# Mutating a nanobody against bacterial metallothionein

Target, bacterial metallothionein: MDTTILKSTITCPKCGHKEEEQMPTDACQFFYECKNCKVVIRPKEGDCCVYCSYGTKACPPVQNDMKCCE

Starting nanobody, numbered sequentially: QVQLVESGGGLVQAGGSLRLSCTASGRTDYIKADAWFRQAPGKEREFLATVSLKHGSPYYMDSVKGRFTISRDKGKNTVYLQMDSLKPEDTAVYYCTAAWARYDGGEYWGQGTQVTVSS

Co-folded model of the target and the binder:
């Protein structure tokens, strides 16, 4: 049984807007456009994807022990 | 610092194709992903597509899915945007940008390359 979590609530660091997103299952996402203020955000230093930085769940590749940023 | 230079824009008729290039120089060993955006006159910059260097399939916004293909040449620090089935509404300045795992908090963009699609 695949226990990978596909939904994450991402919080925009500019405007604070929260959006529940279905994350890509096979990619580490380095760019995300806020649906409220339209700013495009990137991961924080050391993080592998925007969901690792700003989401409630890590992206699926990271959940499956992939290291996007190494 | 990273410098990004876009090229490959031009004038093309509807239904035609162009391939854009974005070449990175400088501290390119920290780049983990590349992205393409565009901006039409009087409009906000629109995110189009991204690809990570190491993992996963490219990701496309619905407006370009099926017509545009993003790819990367690892040996040349160059990202490409293949644009097929072009429409007049694709007319814009196209920009590339990059993301880093270790970065100084700056955003780095190329100067842009103009794409004009005539009917």

All structures and outcomes here were computed predictions, not laboratory measurements.

## Lys32→Phe and Ala35→Ile

The starting nanobody, the first template, had no reliable pose, so the contacts of these CDR1 residues were unknown. Carrying both mutations, the modelled complex appeared less stable. The variant also lacked a dependable pose, leaving the loss unexplained.

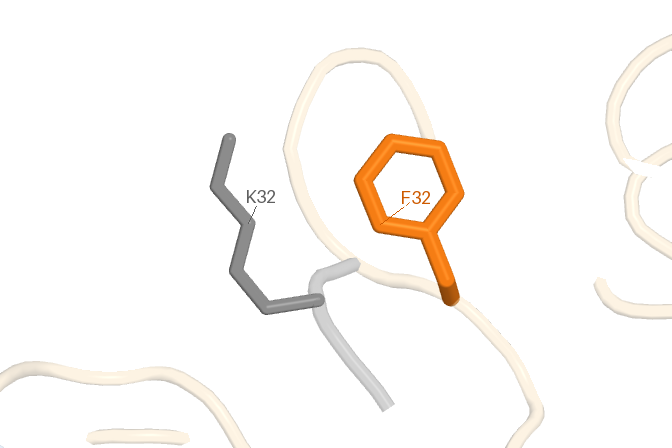
Lys32→Phe, with the old binder laid onto the new pose (old side chain gray, new orange, target residues blue when near enough to draw). These views use one predicted model apiece and draw its polar contacts as dashes; the discussion ignores those that don't recur across predictions.

## Thr97→Asn

The binder's Thr97, in CDR3, had no assignable contacts. Relative to the template, asparagine made the predicted interaction neither stronger nor weaker. The pose stayed uncertain, and threonine was retained.

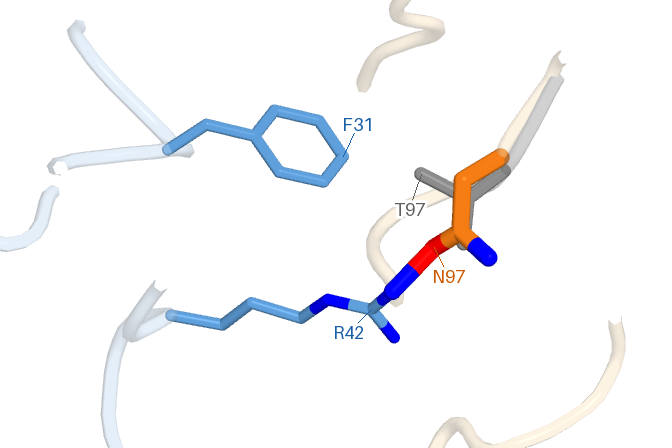
Thr97→Asn with target Phe31 and Arg42.

## Tyr103→Glu and Glu107→Gln

Neither CDR3 residue had known target partners. The predicted effect of the pair on binding was neutral. Moving a negative charge along the loop did not settle the pose, and the template stood.

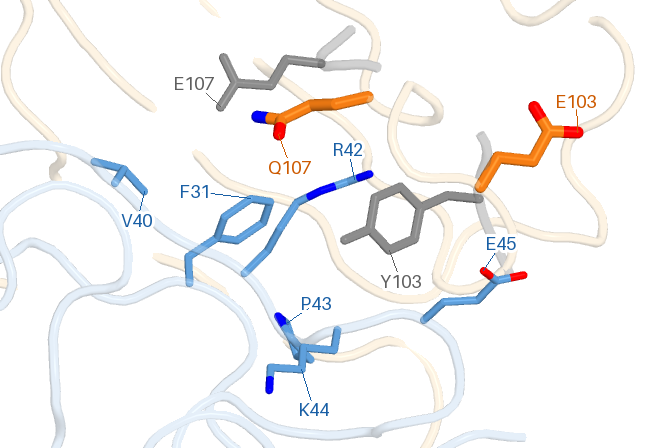
Tyr103→Glu and Glu107→Gln with target Phe31, Arg42, Lys44 and Glu45.

## His55→Phe and Gly105→Tyr

The binder's His55 (CDR2) and Gly105 (CDR3) likewise had no defined contacts. What these mutations did to predicted binding was strengthen it, and the variant became the template.

A pose emerged in which Phe55 lay against target Asp26, Ala27, Cys28, Pro61, Met66 and Cys68, while Tyr105 found no consistent partner. A nonpolar ring plausibly suited that largely hydrophobic patch, although neither mutation was tested alone.

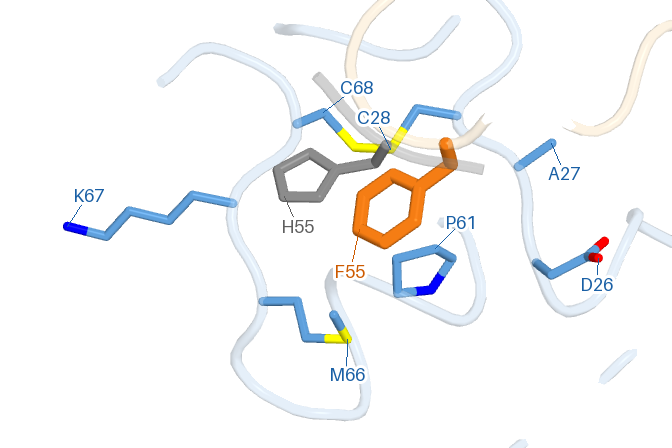
His55→Phe with target Asp26, Cys28, Pro61 and Met66.

## Ala35→Tyr and Ala99→Met

The binder's Ala35 touched target Phe31, and its CDR3 Ala99 touched target Phe30 and Phe31. Basically, the pair pushed predicted binding sharply downward. The pose became uncertain, perhaps because larger side chains left no room for the target's rings.

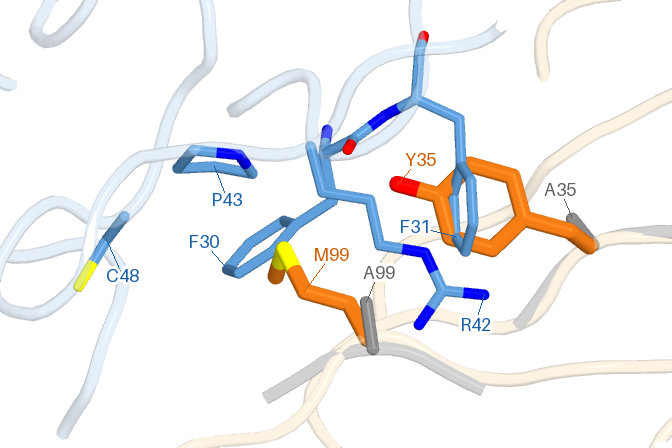
Ala35→Tyr and Ala99→Met, laid onto the template's pose, with target Phe30 and Phe31.

## Ala35→Leu and Phe55→Tyr

In the template, Ala35 met target Phe31, and Phe55 covered the patch around target Pro61. With both mutations, the modelled complex appeared less stable. No reliable pose remained. Leucine's bulk, tyrosine's hydroxyl in nonpolar surroundings, or both could have been responsible.

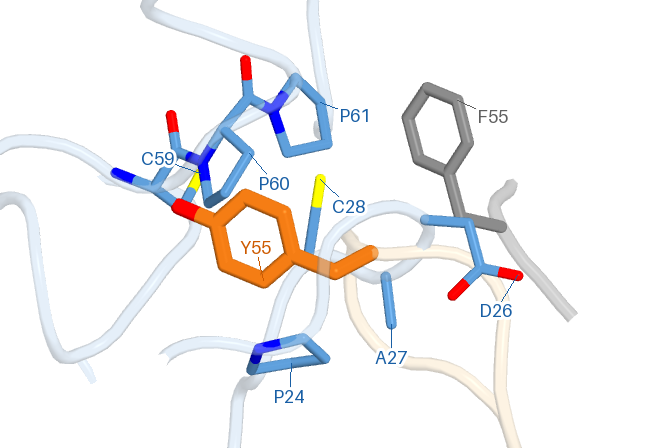
Phe55→Tyr, laid onto the template's pose, with target Asp26, Cys28 and Pro61.

## Phe55→Tyr and Gly106→Lys

The binder's Phe55 occupied that same patch, while its CDR3 Gly106 grazed target Arg42. Relative to the template, the pair made the predicted interaction weaker. The binder could not be placed with confidence. Burying a hydroxyl may have been costly, as may bringing lysine near a positive arginine.

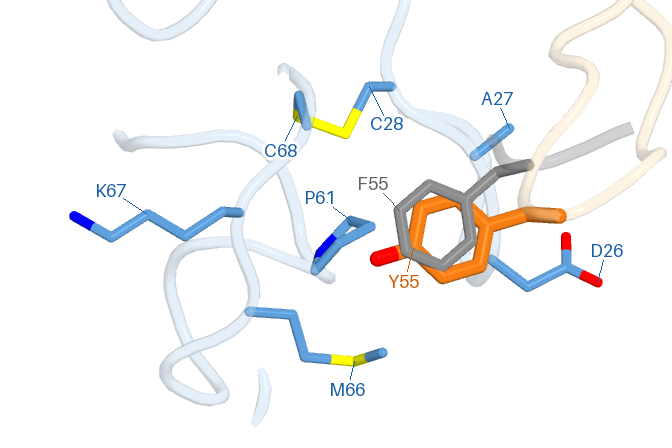
Phe55→Tyr with target Cys28, Pro61, Met66 and Cys68.

## Ala35→Met and Ala101→Arg

The binder's Ala35 rested on target Phe31, and its CDR3 Ala101 shared a backbone-to-backbone hydrogen bond with target Gly46. The predicted effect on binding was strongly detrimental. The pose lost definition, suggesting that one or both long side chains did not fit.

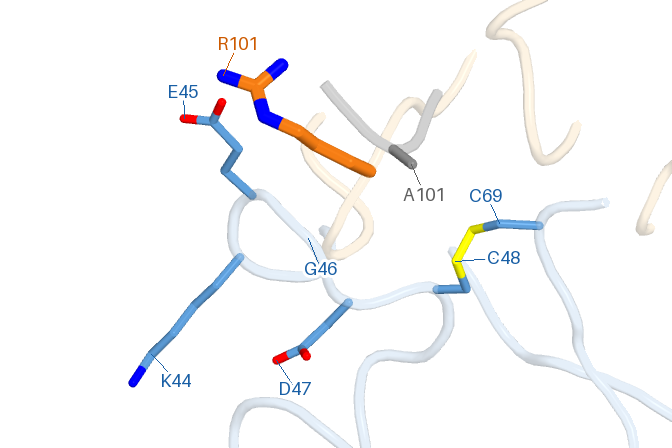
Ala101→Arg, laid onto the template's pose, with target Glu45, Gly46 and Asp47.

## Leu53→Val and Gly106→Ala

Leu53 in CDR2 had no lasting contact, and the binder's Gly106 only brushed target Arg42. Together, the mutations strengthened predicted binding, and both entered the template.

Neither new residue held a contact, but others shifted. Binder Tyr59 reached target Gln29, and binder Tyr105 gained packing against target Phe30 and a hydrogen bond to the target's Lys44 backbone. Some contacts with target Arg42 and Cys68 disappeared. The benefit was probably indirect, perhaps from alanine restraining CDR3.

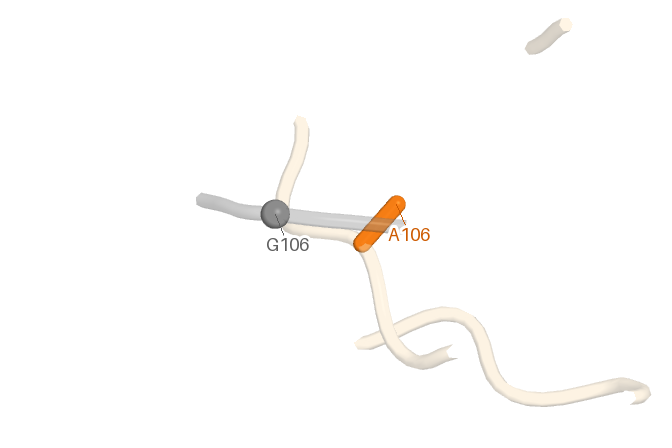
Gly106→Ala, with no target residue near enough to draw.

## Tyr105→Lys and Glu107→Gln

The binder's Tyr105 lay against target Phe30, Lys44 and Glu45 and hydrogen-bonded to the target backbone at Lys44, Gly46 and Asp47. Its Glu107 formed a salt bridge with target Arg42. In essence, the pair pushed predicted binding downward.

Lys105 merely grazed target Glu45, as Gln107 did target Arg42. Losing the ring's interactions, the charge pair, or both likely explained the decline.

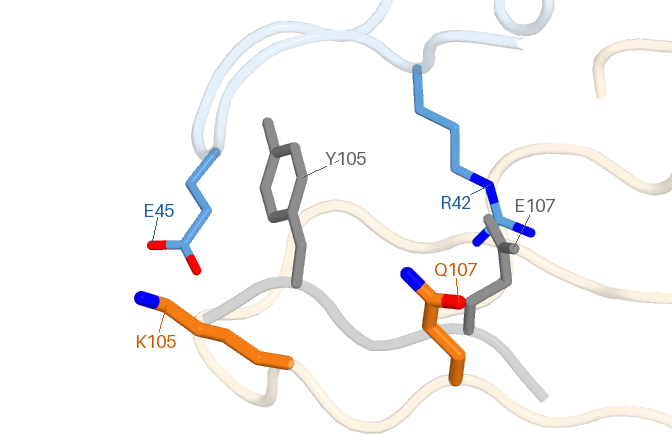
Tyr105→Lys and Glu107→Gln, the old binder laid onto the new pose, with target Arg42 and Glu45.

## Lys32→Ala

The binder's Lys32 touched target Phe30 and Cys69, hydrogen-bonding to the latter's backbone. Carrying alanine, the modelled complex appeared more stable, and this variant became the template.

Ala32 kept only target Phe30. Binder Ser57 replaced Phe55 against target Ala27, and binder Glu107 reached target Phe31. A smaller, uncharged residue may have improved the fit enough to outweigh a lost hydrogen bond.

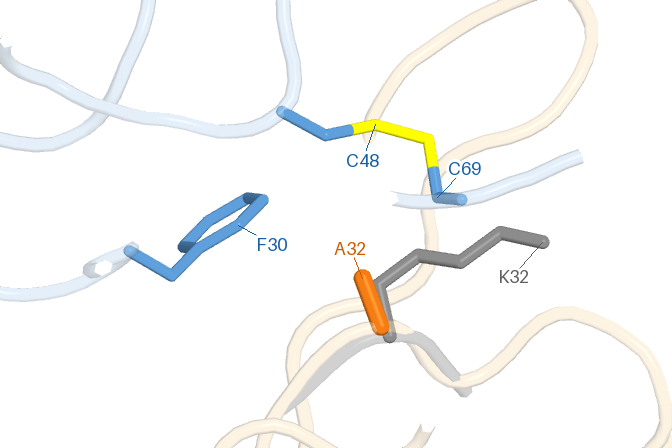
Lys32→Ala with target Phe30, Cys48 and Cys69.

## Phe55→Tyr and Tyr105→Arg

The binder's Phe55 contacted target Asp26, Cys28, Pro61 and Met66, while its Tyr105 held target Phe30 and the Lys44–Asp47 loop. Relative to the template, the pair made the predicted interaction much weaker. No trustworthy pose survived, possibly because two aromatic anchors were disturbed at once.

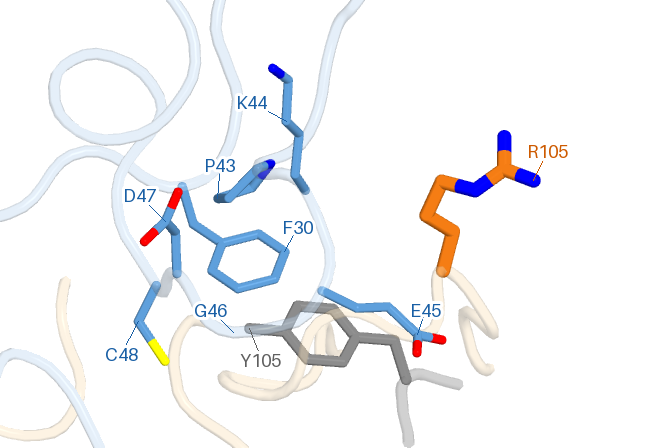
Tyr105→Arg, laid onto the template's pose, with target Phe30, Glu45 and Asp47.

## Phe55→Tyr and Tyr105→Leu

The same two binder residues started from the same contacts. The computed effect on binding was severely detrimental. The pose was again unresolved. Leucine's side chain cannot form hydrogen bonds, which may have mattered, but its effect could not be separated from that of Tyr55.

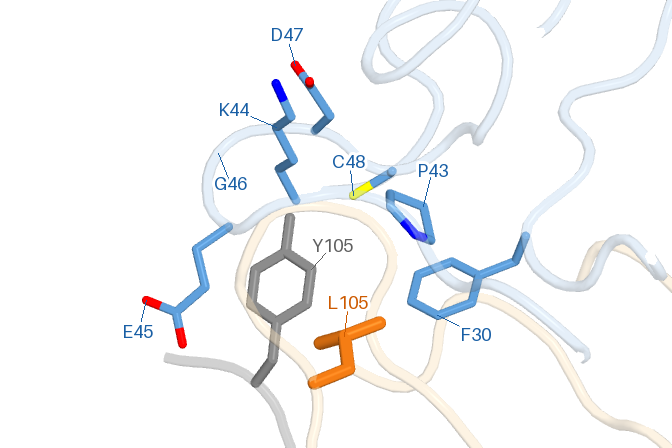
Tyr105→Leu, laid onto the template's pose, with target Phe30, Lys44 and Gly46.

## Arg102→Gly

Arg102 in CDR3 had no persistent target contact. What glycine did to predicted binding was strengthen it, and the mutation joined the template.

Gly102 had no regular partner either, but binder Tyr105 gave up target Lys44 and gained a hydrogen bond from its own backbone to target Glu45. Glycine's flexibility may have let the loop settle differently, though the contacts alone did not explain the gain.

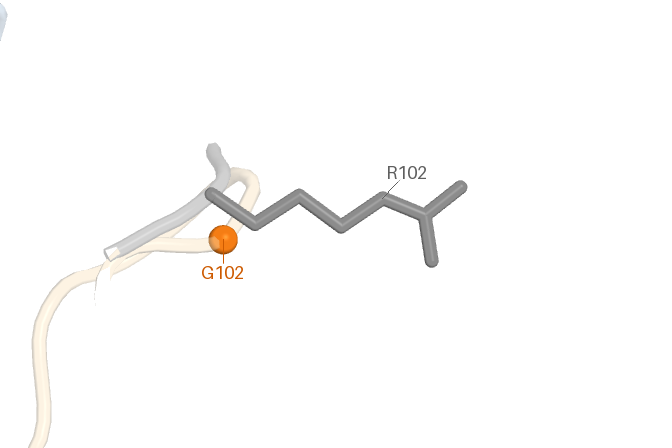
Arg102→Gly, with no target residue near enough to draw.

## Ala35→Tyr

The binder's Ala35 still sat against target Phe31. Basically, tyrosine pushed predicted binding far downward. This mutation alone left the pose unreliable, supporting the inference that the target's ring needed the space above a small side chain.

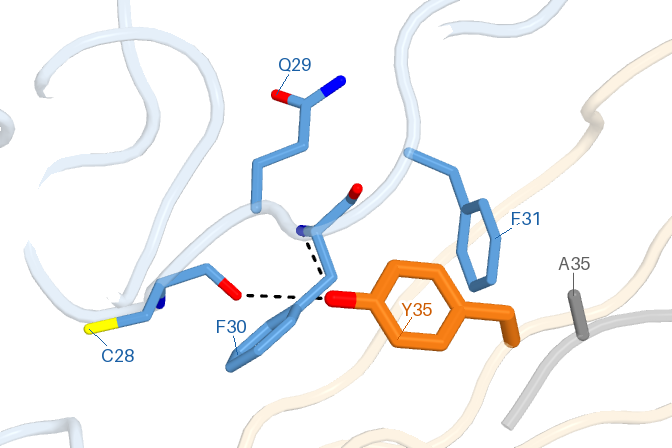
Ala35→Tyr with target Cys28, Gln29, Phe30 and Phe31.

## Tyr30→Gly and Tyr103→Glu

The binder's Tyr30, in CDR1, leaned on target Glu70, while its Tyr103 had no stable partner. Carrying both mutations, the modelled complex appeared less stable than the template's.

Gly30 lost that contact, Glu103 skimmed target Glu45, and binder Ser57 gained a hydrogen bond to target Asp26. Lost packing or repulsion between the glutamates could have outweighed the new bond.

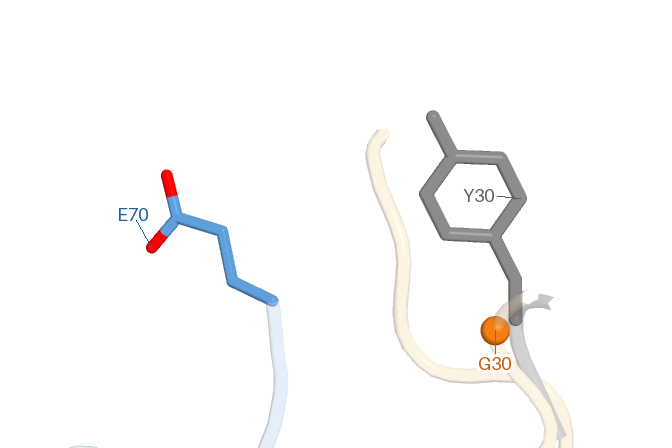
Tyr30→Gly with target Glu70.

## Ala33→Trp

Ala33 in CDR1 nestled against target Phe30 and Phe31. Relative to the template, tryptophan made the predicted interaction far weaker.

Trp33 reached target Cys28, Phe30, Cys48 and Cys68 and hydrogen-bonded to the Cys28 backbone, and further contacts formed elsewhere. However, binder positions 33 and 50 lost target Phe31, Ala32 lost target Phe30, and Tyr30 lost target Glu70. The large ring probably displaced a better-fitting arrangement, despite its added contacts.

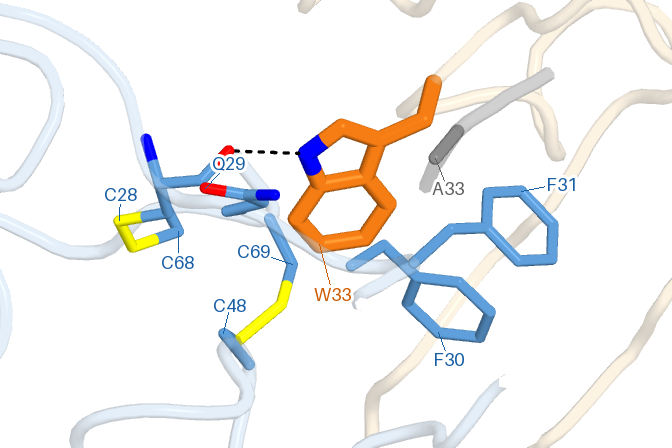
Ala33→Trp with target Cys28, Phe30, Phe31 and Cys48.

## Tyr105→Trp

The binder's Tyr105 touched target Phe30, Glu45 and Asp47, with hydrogen bonds along the target's Glu45–Asp47 stretch. The predicted effect of tryptophan on binding was strongly detrimental.

Trp105 rested on target Pro43 and Glu45 without those bonds, and contacts shifted across the other loops. Aromatic character alone seemed insufficient, so tyrosine's shape and hydroxyl probably mattered.

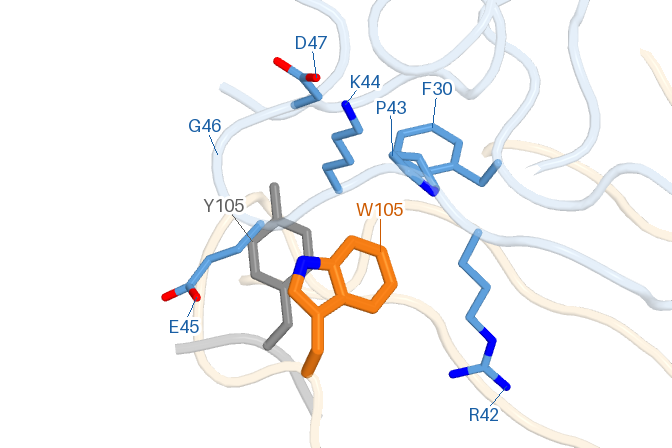
Tyr105→Trp with target Phe30, Pro43, Glu45 and Asp47.

## The design with Lys32→Ala, Leu53→Val, His55→Phe, Arg102→Gly, Gly105→Tyr and Gly106→Ala

The best design was predicted to bind far better than the start, with moderate confidence in its interface.

Final nanobody: QVQLVESGGGLVQAGGSLRLSCTASGRTDYIAADAWFRQAPGKEREFLATVSVKFGSPYYMDSVKGRFTISRDKGKNTVYLQMDSLKPEDTAVYYCTAAWAGYDYAEYWGQGTQVTVSS

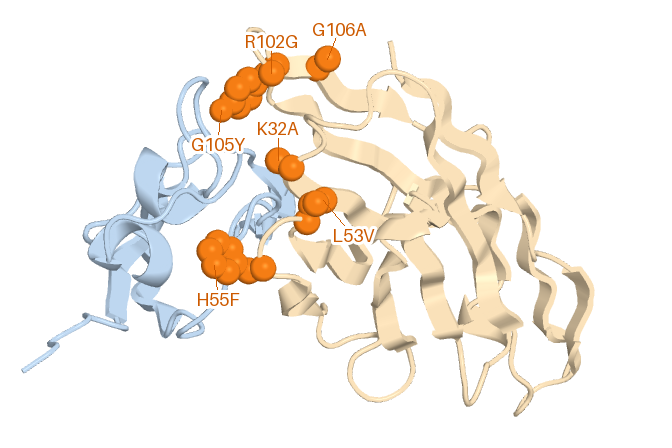
The final complex, with the target pale blue, the binder pale orange and mutated side chains as orange spheres.

The predictions favored small binder residues around target Phe30 and Phe31, namely alanines at 32, 33, 35 and 99. Single mutations supported the first three, whereas 99 was changed only in a pair.

They also favored two aromatic anchors on the binder: Phe55 against target Cys28, Pro61 and Met66, and Tyr105 against target Phe30 and the Glu45–Asp47 loop. Binder Glu107, paired with target Arg42, and Tyr30, against target Glu70, seemed worth keeping, though neither was tested alone. The binder's Gly102 and its Val53 and Ala106 pair appeared to help indirectly.

The changes to avoid, by these predictions, were bulk at binder positions 33 and 35, replacement of Tyr105 even by tryptophan, and probably a hydroxyl at 55, since every paired variant carrying Tyr55 fared worse.